# Substitutions in a minibinder against an acyl-CoA thioesterase

The target is an acyl-CoA thioesterase from Flavobacteriaceae.

Target sequence: MKYYTTTLEVEHEDLDALNHVNNVRYVQWVQDVAGAHWNSMATSEMKKRYFWVVIRHTVDYKSPAQLHDFINVRTFVEKSEGATSTRIVEMFNSETDKLIMRAETIWCLISRRSKRPVRITDEIVKLFN

Starting binder sequence: MEYGKTVTVDFPSLSINLAIKVGESYSYIAESEGKYYRVIIEALEDEDGLPYYRISIEEIEYN

The two are predicted to dock like this:
């Protein structure tokens, strides 16, 4: 399977009143990195034909992140079945390598033309293997 | 928030996501392990003008 990695810095707007990264922000980051991975691998034709919607997020919040922490993010597709793809996102403190959070997201592939779920093609599966 | 916890949120019917027009949003209350969350779904456009959805989850108090 192919990993996508990126690094981000915790900024002031990412924090809650307790000076920890907001739960809402983690979910936004999970979706952003999944989108970045898709956009980096998908052809223009695939992007014009399809989009993804989330069916389920399961998030394990392991430890906090704080202002100016650098976070190493990695993501990969764990499996694909029919119209759904299971994606893992893991976030690590860049300095300590401590796991901050792990998310499992079930995504559904939608045809832009029909507006209905469609089977994930072998071509798309191979992008992430 | 509580660390060492797992939060699972299921999203509503795909038809709700597909009915939200670009520039609009939809929200609802979800429950996971005795806690309540406001789920917000926004319909947005990317740099190429293609629609996509962004989801936010905010923990809220019991009523």
């Amino acid at each position: 399977m192919k990993y996508y990695t990126t690094t981000l810095e915790v900024e002031h707007e990412d924090l809650d009143a307790l000076n920890h990264v907001n739960n809402v922000r983690y979910v936004q980051w999970v979706q952003d990195v999944a989108g970045a991975h898709w956009n980096s691998m998908a052809t223009s034709e695939m992007k014009k034909r399809y989009f993804w919607v989330v069916i389920r997020h399961t998030v394990d919040y392991k430890s906090p992140a704080q202002l100016h922490d650098f976070i190493n993010v990695r993501t990969f597709v764990e499996k694909s079945e029919g119209a759904t793809s299971t994606r893992i996102v893991e976030m690590f403190n860049s300095e300590t390598d401590k796991l901050i959070m792990r998310a499992e997201t079930i995504w559904c592939l939608i045809s832009r033309r029909s507006k209905r779920p469609v089977r994930i093609t072998d071509e798309i599966v191979k992008l992430f293997n | 928030m509580e660390y060492g916890k797992t939060v699972t949120v299921d999203f509503p019917s795909l038809s709700i996501n597909l009915a939200i027009k670009v520039g609009e949003s939809y929200s609802y209350i979800a429950e996971s392990e005795g806690k309540y969350y406001r789920v917000i779904i926004e319909a947005l456009e990317d740099e190429d003008g293609l629609p996509y959805y962004r989801i936010s989850i905010e923990e809220i108090e019991y009523n």

All structures and binding effects here are computed, not measured, and may be mistaken.

## Step 1: P51E

Binder Pro51, in strand 4, becomes glutamate. The starting design, our first incumbent, has no reliably modelled position on the target, so its contacts are unknown. The predicted consequence for complex formation is essentially no difference. The variant's placement is equally uncertain, and proline stays.

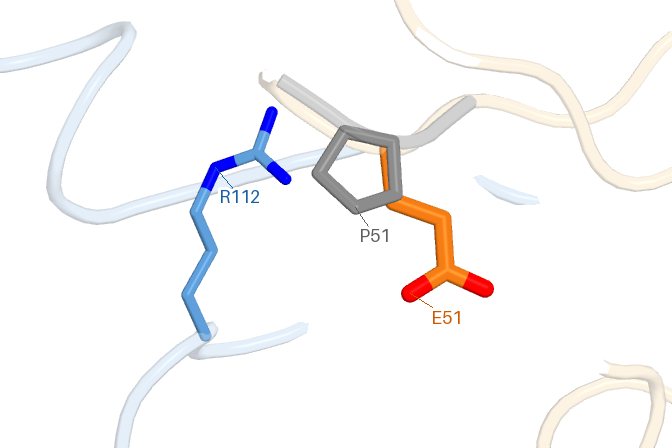
P51E near target Arg112, with the old side chain gray, the new one orange and target residues blue. In every panel, a dashed line is a polar contact in that particular model; the text goes by what most predictions agree on, which may be fewer bonds.

## Step 2: Y3W

Binder Tyr3, a loop residue without established contacts, becomes tryptophan. Compared with the incumbent, Y3W is predicted to preserve affinity. The larger ring does not settle the binder's position and is not adopted.

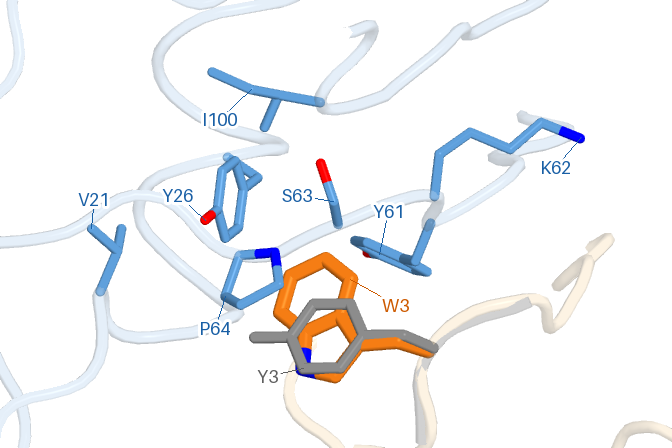
Y3W with target residues including Tyr61, Lys62, Ser63 and Pro64.

## Step 3: T8L/R54L

Leucines replace binder Thr8 in strand 1 and Arg54 in strand 4, neither with known partners. Given T8L/R54L, the variant is expected to fall short of the incumbent in binding. Losing polar groups may matter, but the complex remains undefined and neither substitution can be blamed individually.

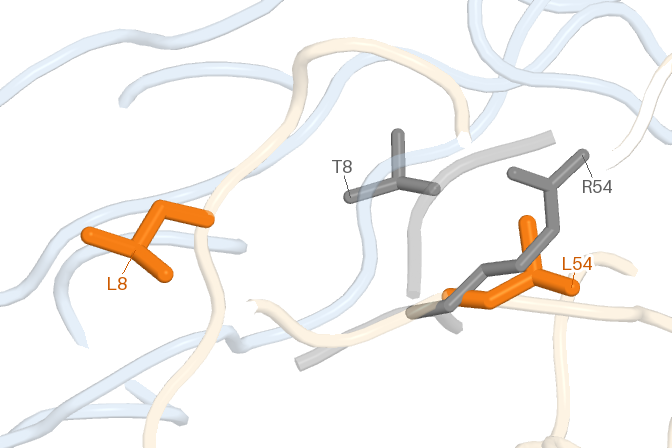
T8L/R54L, with the old binder overlaid on the new pose and no target residue close enough to draw.

## Step 4: L18E

Binder Leu18, in the helix and without assignable contacts, becomes glutamate. Versus the incumbent, this variant is probably the weaker binder. Charge may be unwelcome at this hydrophobic position, though no dependable structure supports that inference.

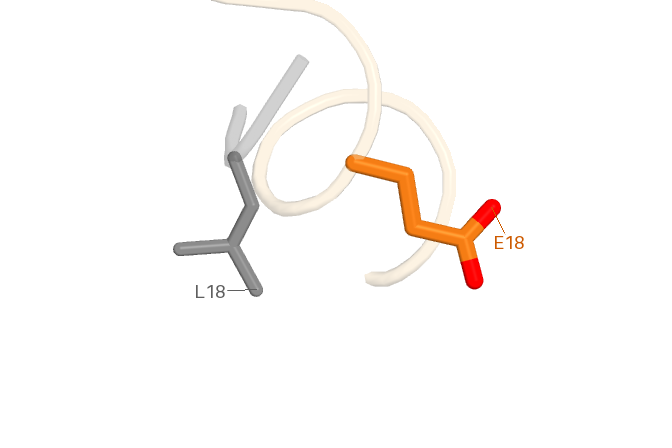
L18E, with the old binder overlaid on the new pose and no target residue within drawing range.

## Step 5: L50W

Binder Leu50, in strand 4, has no established partner. When tryptophan takes its place, predicted affinity falls. The bulky ring may be hard to accommodate, but the binder's placement is too uncertain to tell.

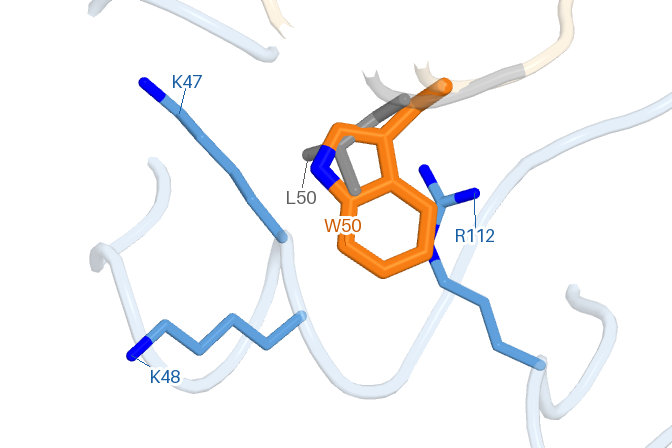
L50W with target Lys47, Lys48 and Arg112.

## Step 6: L18W

Binder Leu18, its contacts still unknown, now becomes tryptophan. The computed effect on complex formation is a loss, again without a trustworthy binding mode. Since glutamate also fares poorly, size may matter here as well as charge.

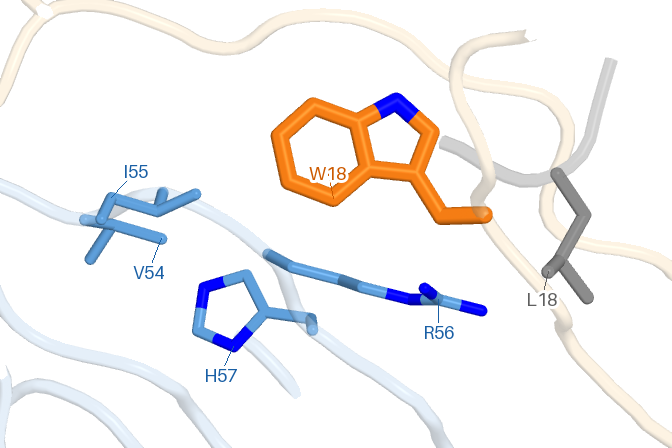
L18W, with the old binder overlaid on the new pose, near target Val54, Ile55, Arg56 and His57.

## Step 7: L18F

Phenylalanine replaces the same binder leucine. L18F is predicted to leave affinity about level with the incumbent's, and the complex stays unresolved. The three variants together suggest that position 18 prefers a nonpolar side chain smaller than tryptophan. Leucine stays.

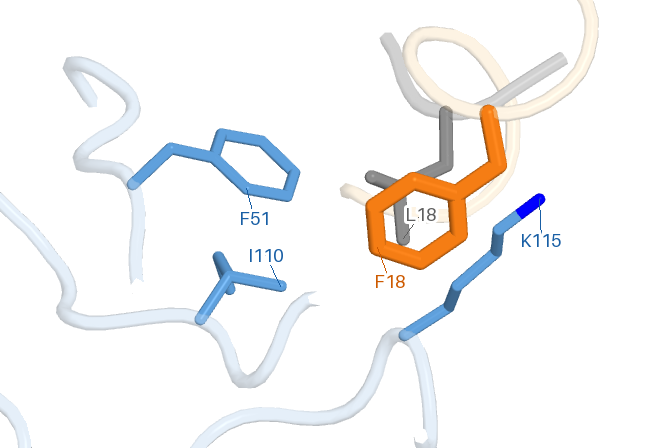
L18F with target Phe51, Ile110 and Lys115.

## Step 8: E42W

Binder Glu42, in strand 3 and without known contacts, becomes tryptophan. The variant is expected to surpass the incumbent in binding, and takes its place. The binder can now be placed on the target, yet Trp42 makes no persistent contact with it. The benefit may be indirect, perhaps through the binder's own fold.

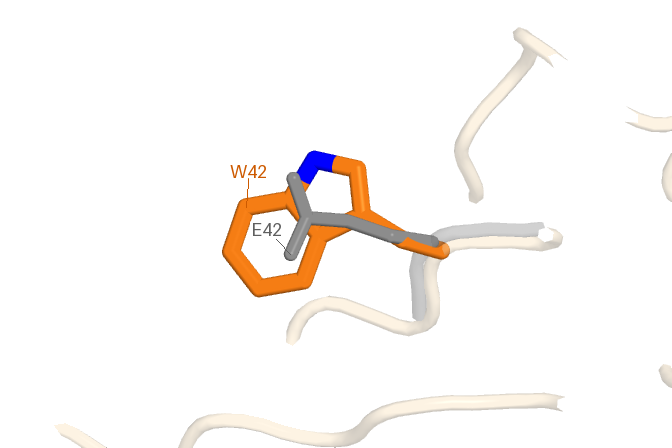
E42W, with no target residue close enough to draw.

## Step 9: G4D

Aspartate replaces binder Gly4 in strand 1, whose backbone hydrogen-bonds to that of target Tyr61. The variant is probably as good a binder as the incumbent. However, it sits differently on the target, with Asp4 making no lasting contact, so the tie says little about the original bond's value. Glycine stays.

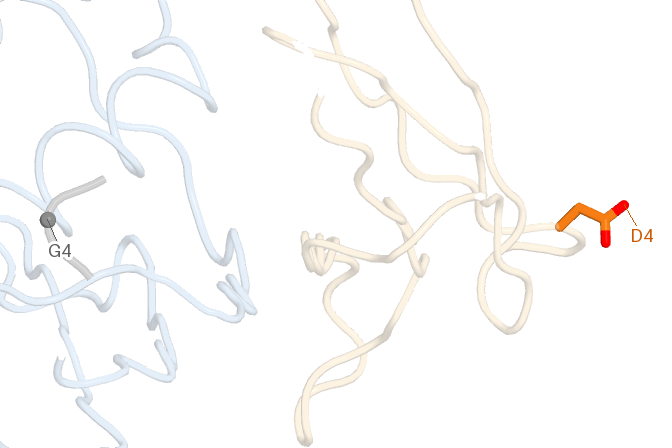
G4D, with the old binder overlaid on the new pose and no target residue within drawing range.

## Step 10: M1I

Binder Met1, in the terminal loop, rests against target Asn23, Tyr26 and Tyr61. With isoleucine there, predicted affinity holds. The binder again changes orientation, and Ile1 finds no stable partner. The contacts do not explain the tie, and methionine stays.

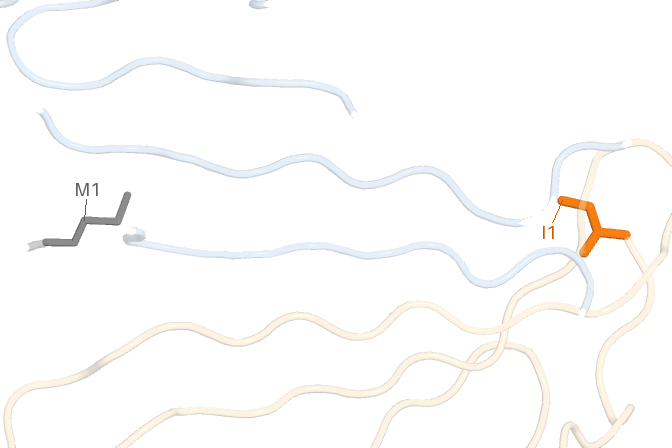
M1I, with the old binder overlaid on the new pose and no target residue near enough to show.

## Step 11: V9I

Isoleucine replaces binder Val9 in strand 1, which shares a backbone hydrogen bond with target His57. The predicted consequence for complex formation is a large gain, and V9I is carried forward.

The bond persists, and binder Arg54 now lies against target Gln31. Both valine and isoleucine are β-branched and suit strands. The extra carbon may improve packing within the binder and steady this strand, but the contacts alone do not account for so large an effect.

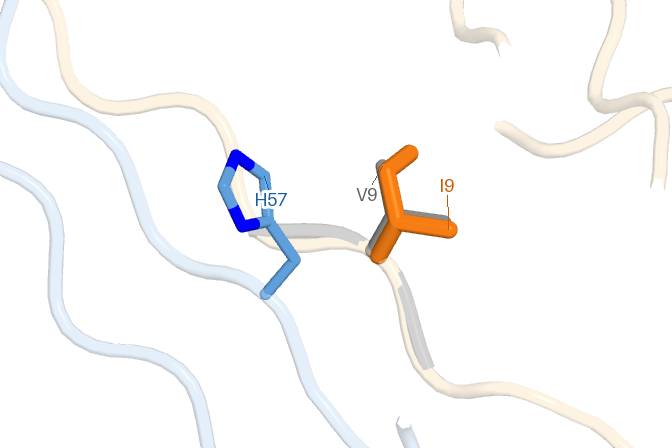
V9I beside target His57.

## Step 12: L14Y

Binder Leu14, in the helix, nestles against target Val53, Ile110 and Pro117. Replacing it with tyrosine is predicted to reduce affinity. The binder shifts, and Tyr14 instead touches target Pro64 and hydrogen-bonds through its backbone to target Asn23. The original hydrophobic patch probably suits leucine better than a larger ring with a hydroxyl. Leucine stays.

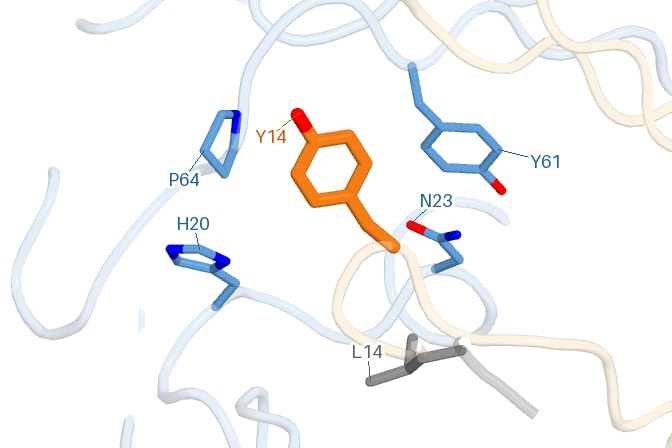
L14Y, with the old binder overlaid on the new pose, near target His20, Asn23, Tyr61 and Pro64.

## Step 13: N17M

Methionine replaces binder Asn17, a helix residue that only grazes target Val53. The variant is expected to outperform the incumbent in binding, and succeeds it.

Met17 makes fuller contact with that valine, which plausibly prefers a flexible, nonpolar neighbor to a short amide. Elsewhere, binder Phe11 gains contact with target Arg56 and His57, while binder Arg54 loses a hydrogen bond to target Gln28.

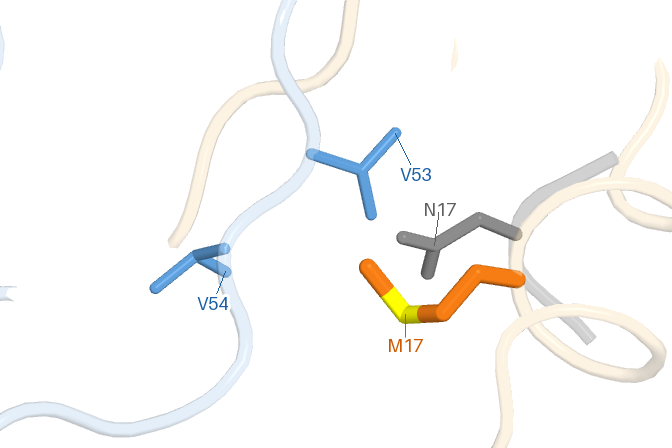
N17M with target Val53 and Val54.

## Step 14: M17Y/I55F

Binder Met17, against target Val53, becomes tyrosine. Binder Ile55 in strand 4, which touches target Gln31 and Val54 and hydrogen-bonds through its backbone to the glutamine, becomes phenylalanine. Versus the incumbent, this variant is probably the stronger binder, and both substitutions are kept.

Tyr17 retains the Val53 contact and adds a hydrogen bond to the backbone of target Val54. Phe55 preserves isoleucine's interactions and also reaches target Val27. Binder Leu14 gains target Arg116, while binder Phe11 leaves target Arg56 and His57, and binder Leu18 leaves target Phe51. The rings may cover this valine-rich surface more fully, but their contributions cannot be separated.

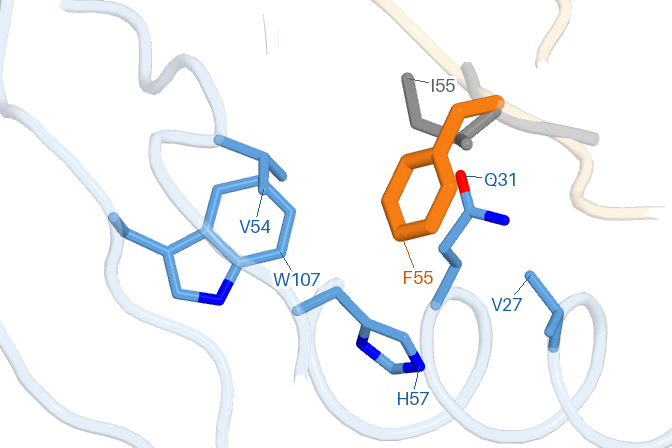
I55F with target Val27, Gln31, Val54, His57 and Trp107.

## Step 15: T8G

Binder Thr8, in strand 1, leans on target Arg56 and hydrogen-bonds to target Thr58. When glycine replaces it, predicted affinity holds. Gly8 merely brushes target Arg56, His57 and Thr58, suggesting that the threonine side chain contributes little here. The incumbent nevertheless stands.

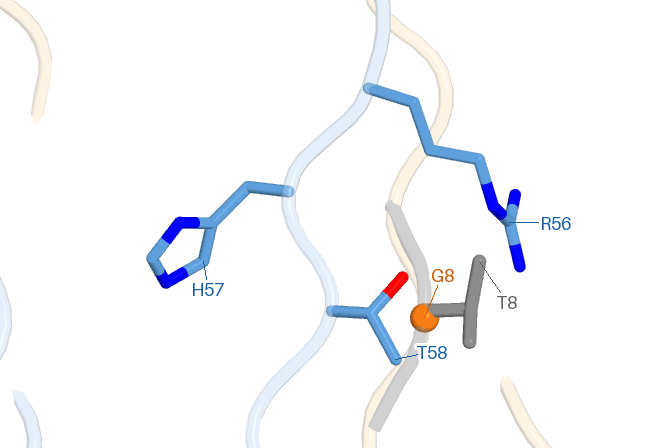
T8G with target Arg56, His57 and Thr58.

## Step 16: Y53F

Phenylalanine replaces binder Tyr53 in strand 4, which lies against target Phe51 and Val53. The computed effect on complex formation is no appreciable difference. Phe53 keeps both contacts, although binder Thr8 loses its hydrogen bond to target Thr58. The ring probably matters more than the hydroxyl, and tyrosine stays.

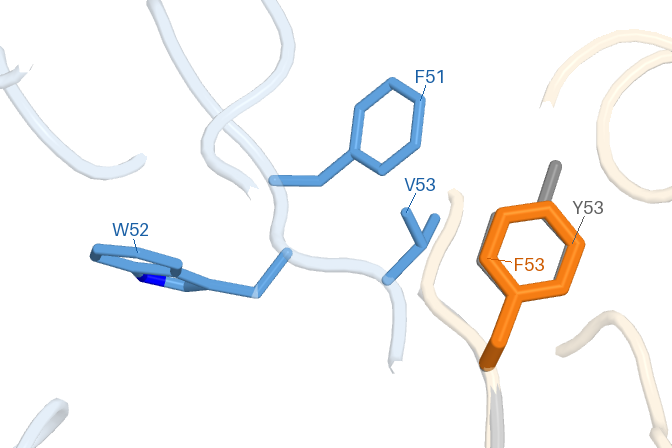
Y53F with target Phe51, Trp52 and Val53.

## The resulting design

The best design is the step 14 variant, carrying V9I/N17Y/E42W/I55F relative to the start. It is predicted to bind far better than the starting design, through a confidently modelled interface.

Final binder sequence: MEYGKTVTIDFPSLSIYLAIKVGESYSYIAESEGKYYRVIIWALEDEDGLPYYRFSIEEIEYN

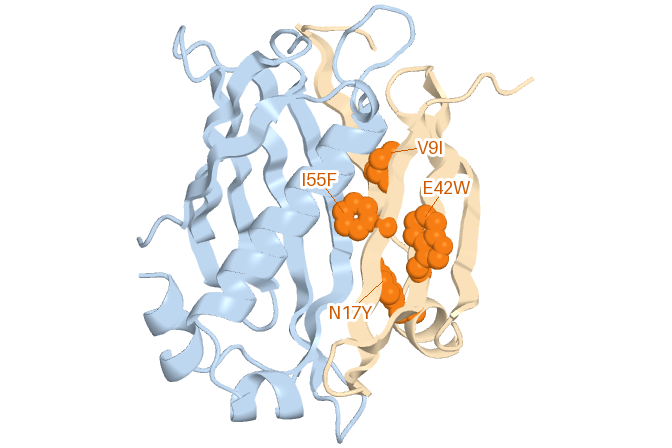
The final complex, with the target pale blue, the binder pale orange and side chains that differ from the start as orange spheres.

## What this target wants from a binder

The predictions favor strand pairing: the backbones of binder Gly4, Val7, Ile9 and Phe11 hydrogen-bond to those of target Tyr61, Val59, His57 and Ile55, respectively. Isoleucine at binder position 9 gives the largest predicted gain.

They also favor hydrophobic cover around target Val53 and Val54. In the binder, this means leucine at 14, reaching target Ile110 and Pro117; methionine or tyrosine at 17; and an aromatic ring at 53. Phenylalanine at 55 extends the cover to target Val27, though it is tested only alongside Tyr17. Tryptophan at 42 appears to help without steady target contact.

Charges complement the target in the final model, where binder Asp10 and Arg54 form salt bridges with target Arg56 and Asp32, respectively; neither bridge is tested alone.

The predictions disfavor tyrosine at binder position 14. Less certainly, because they come from poorly defined complexes, they also disfavor glutamate or tryptophan at 18, tryptophan at 50, and paired leucines at 8 and 54.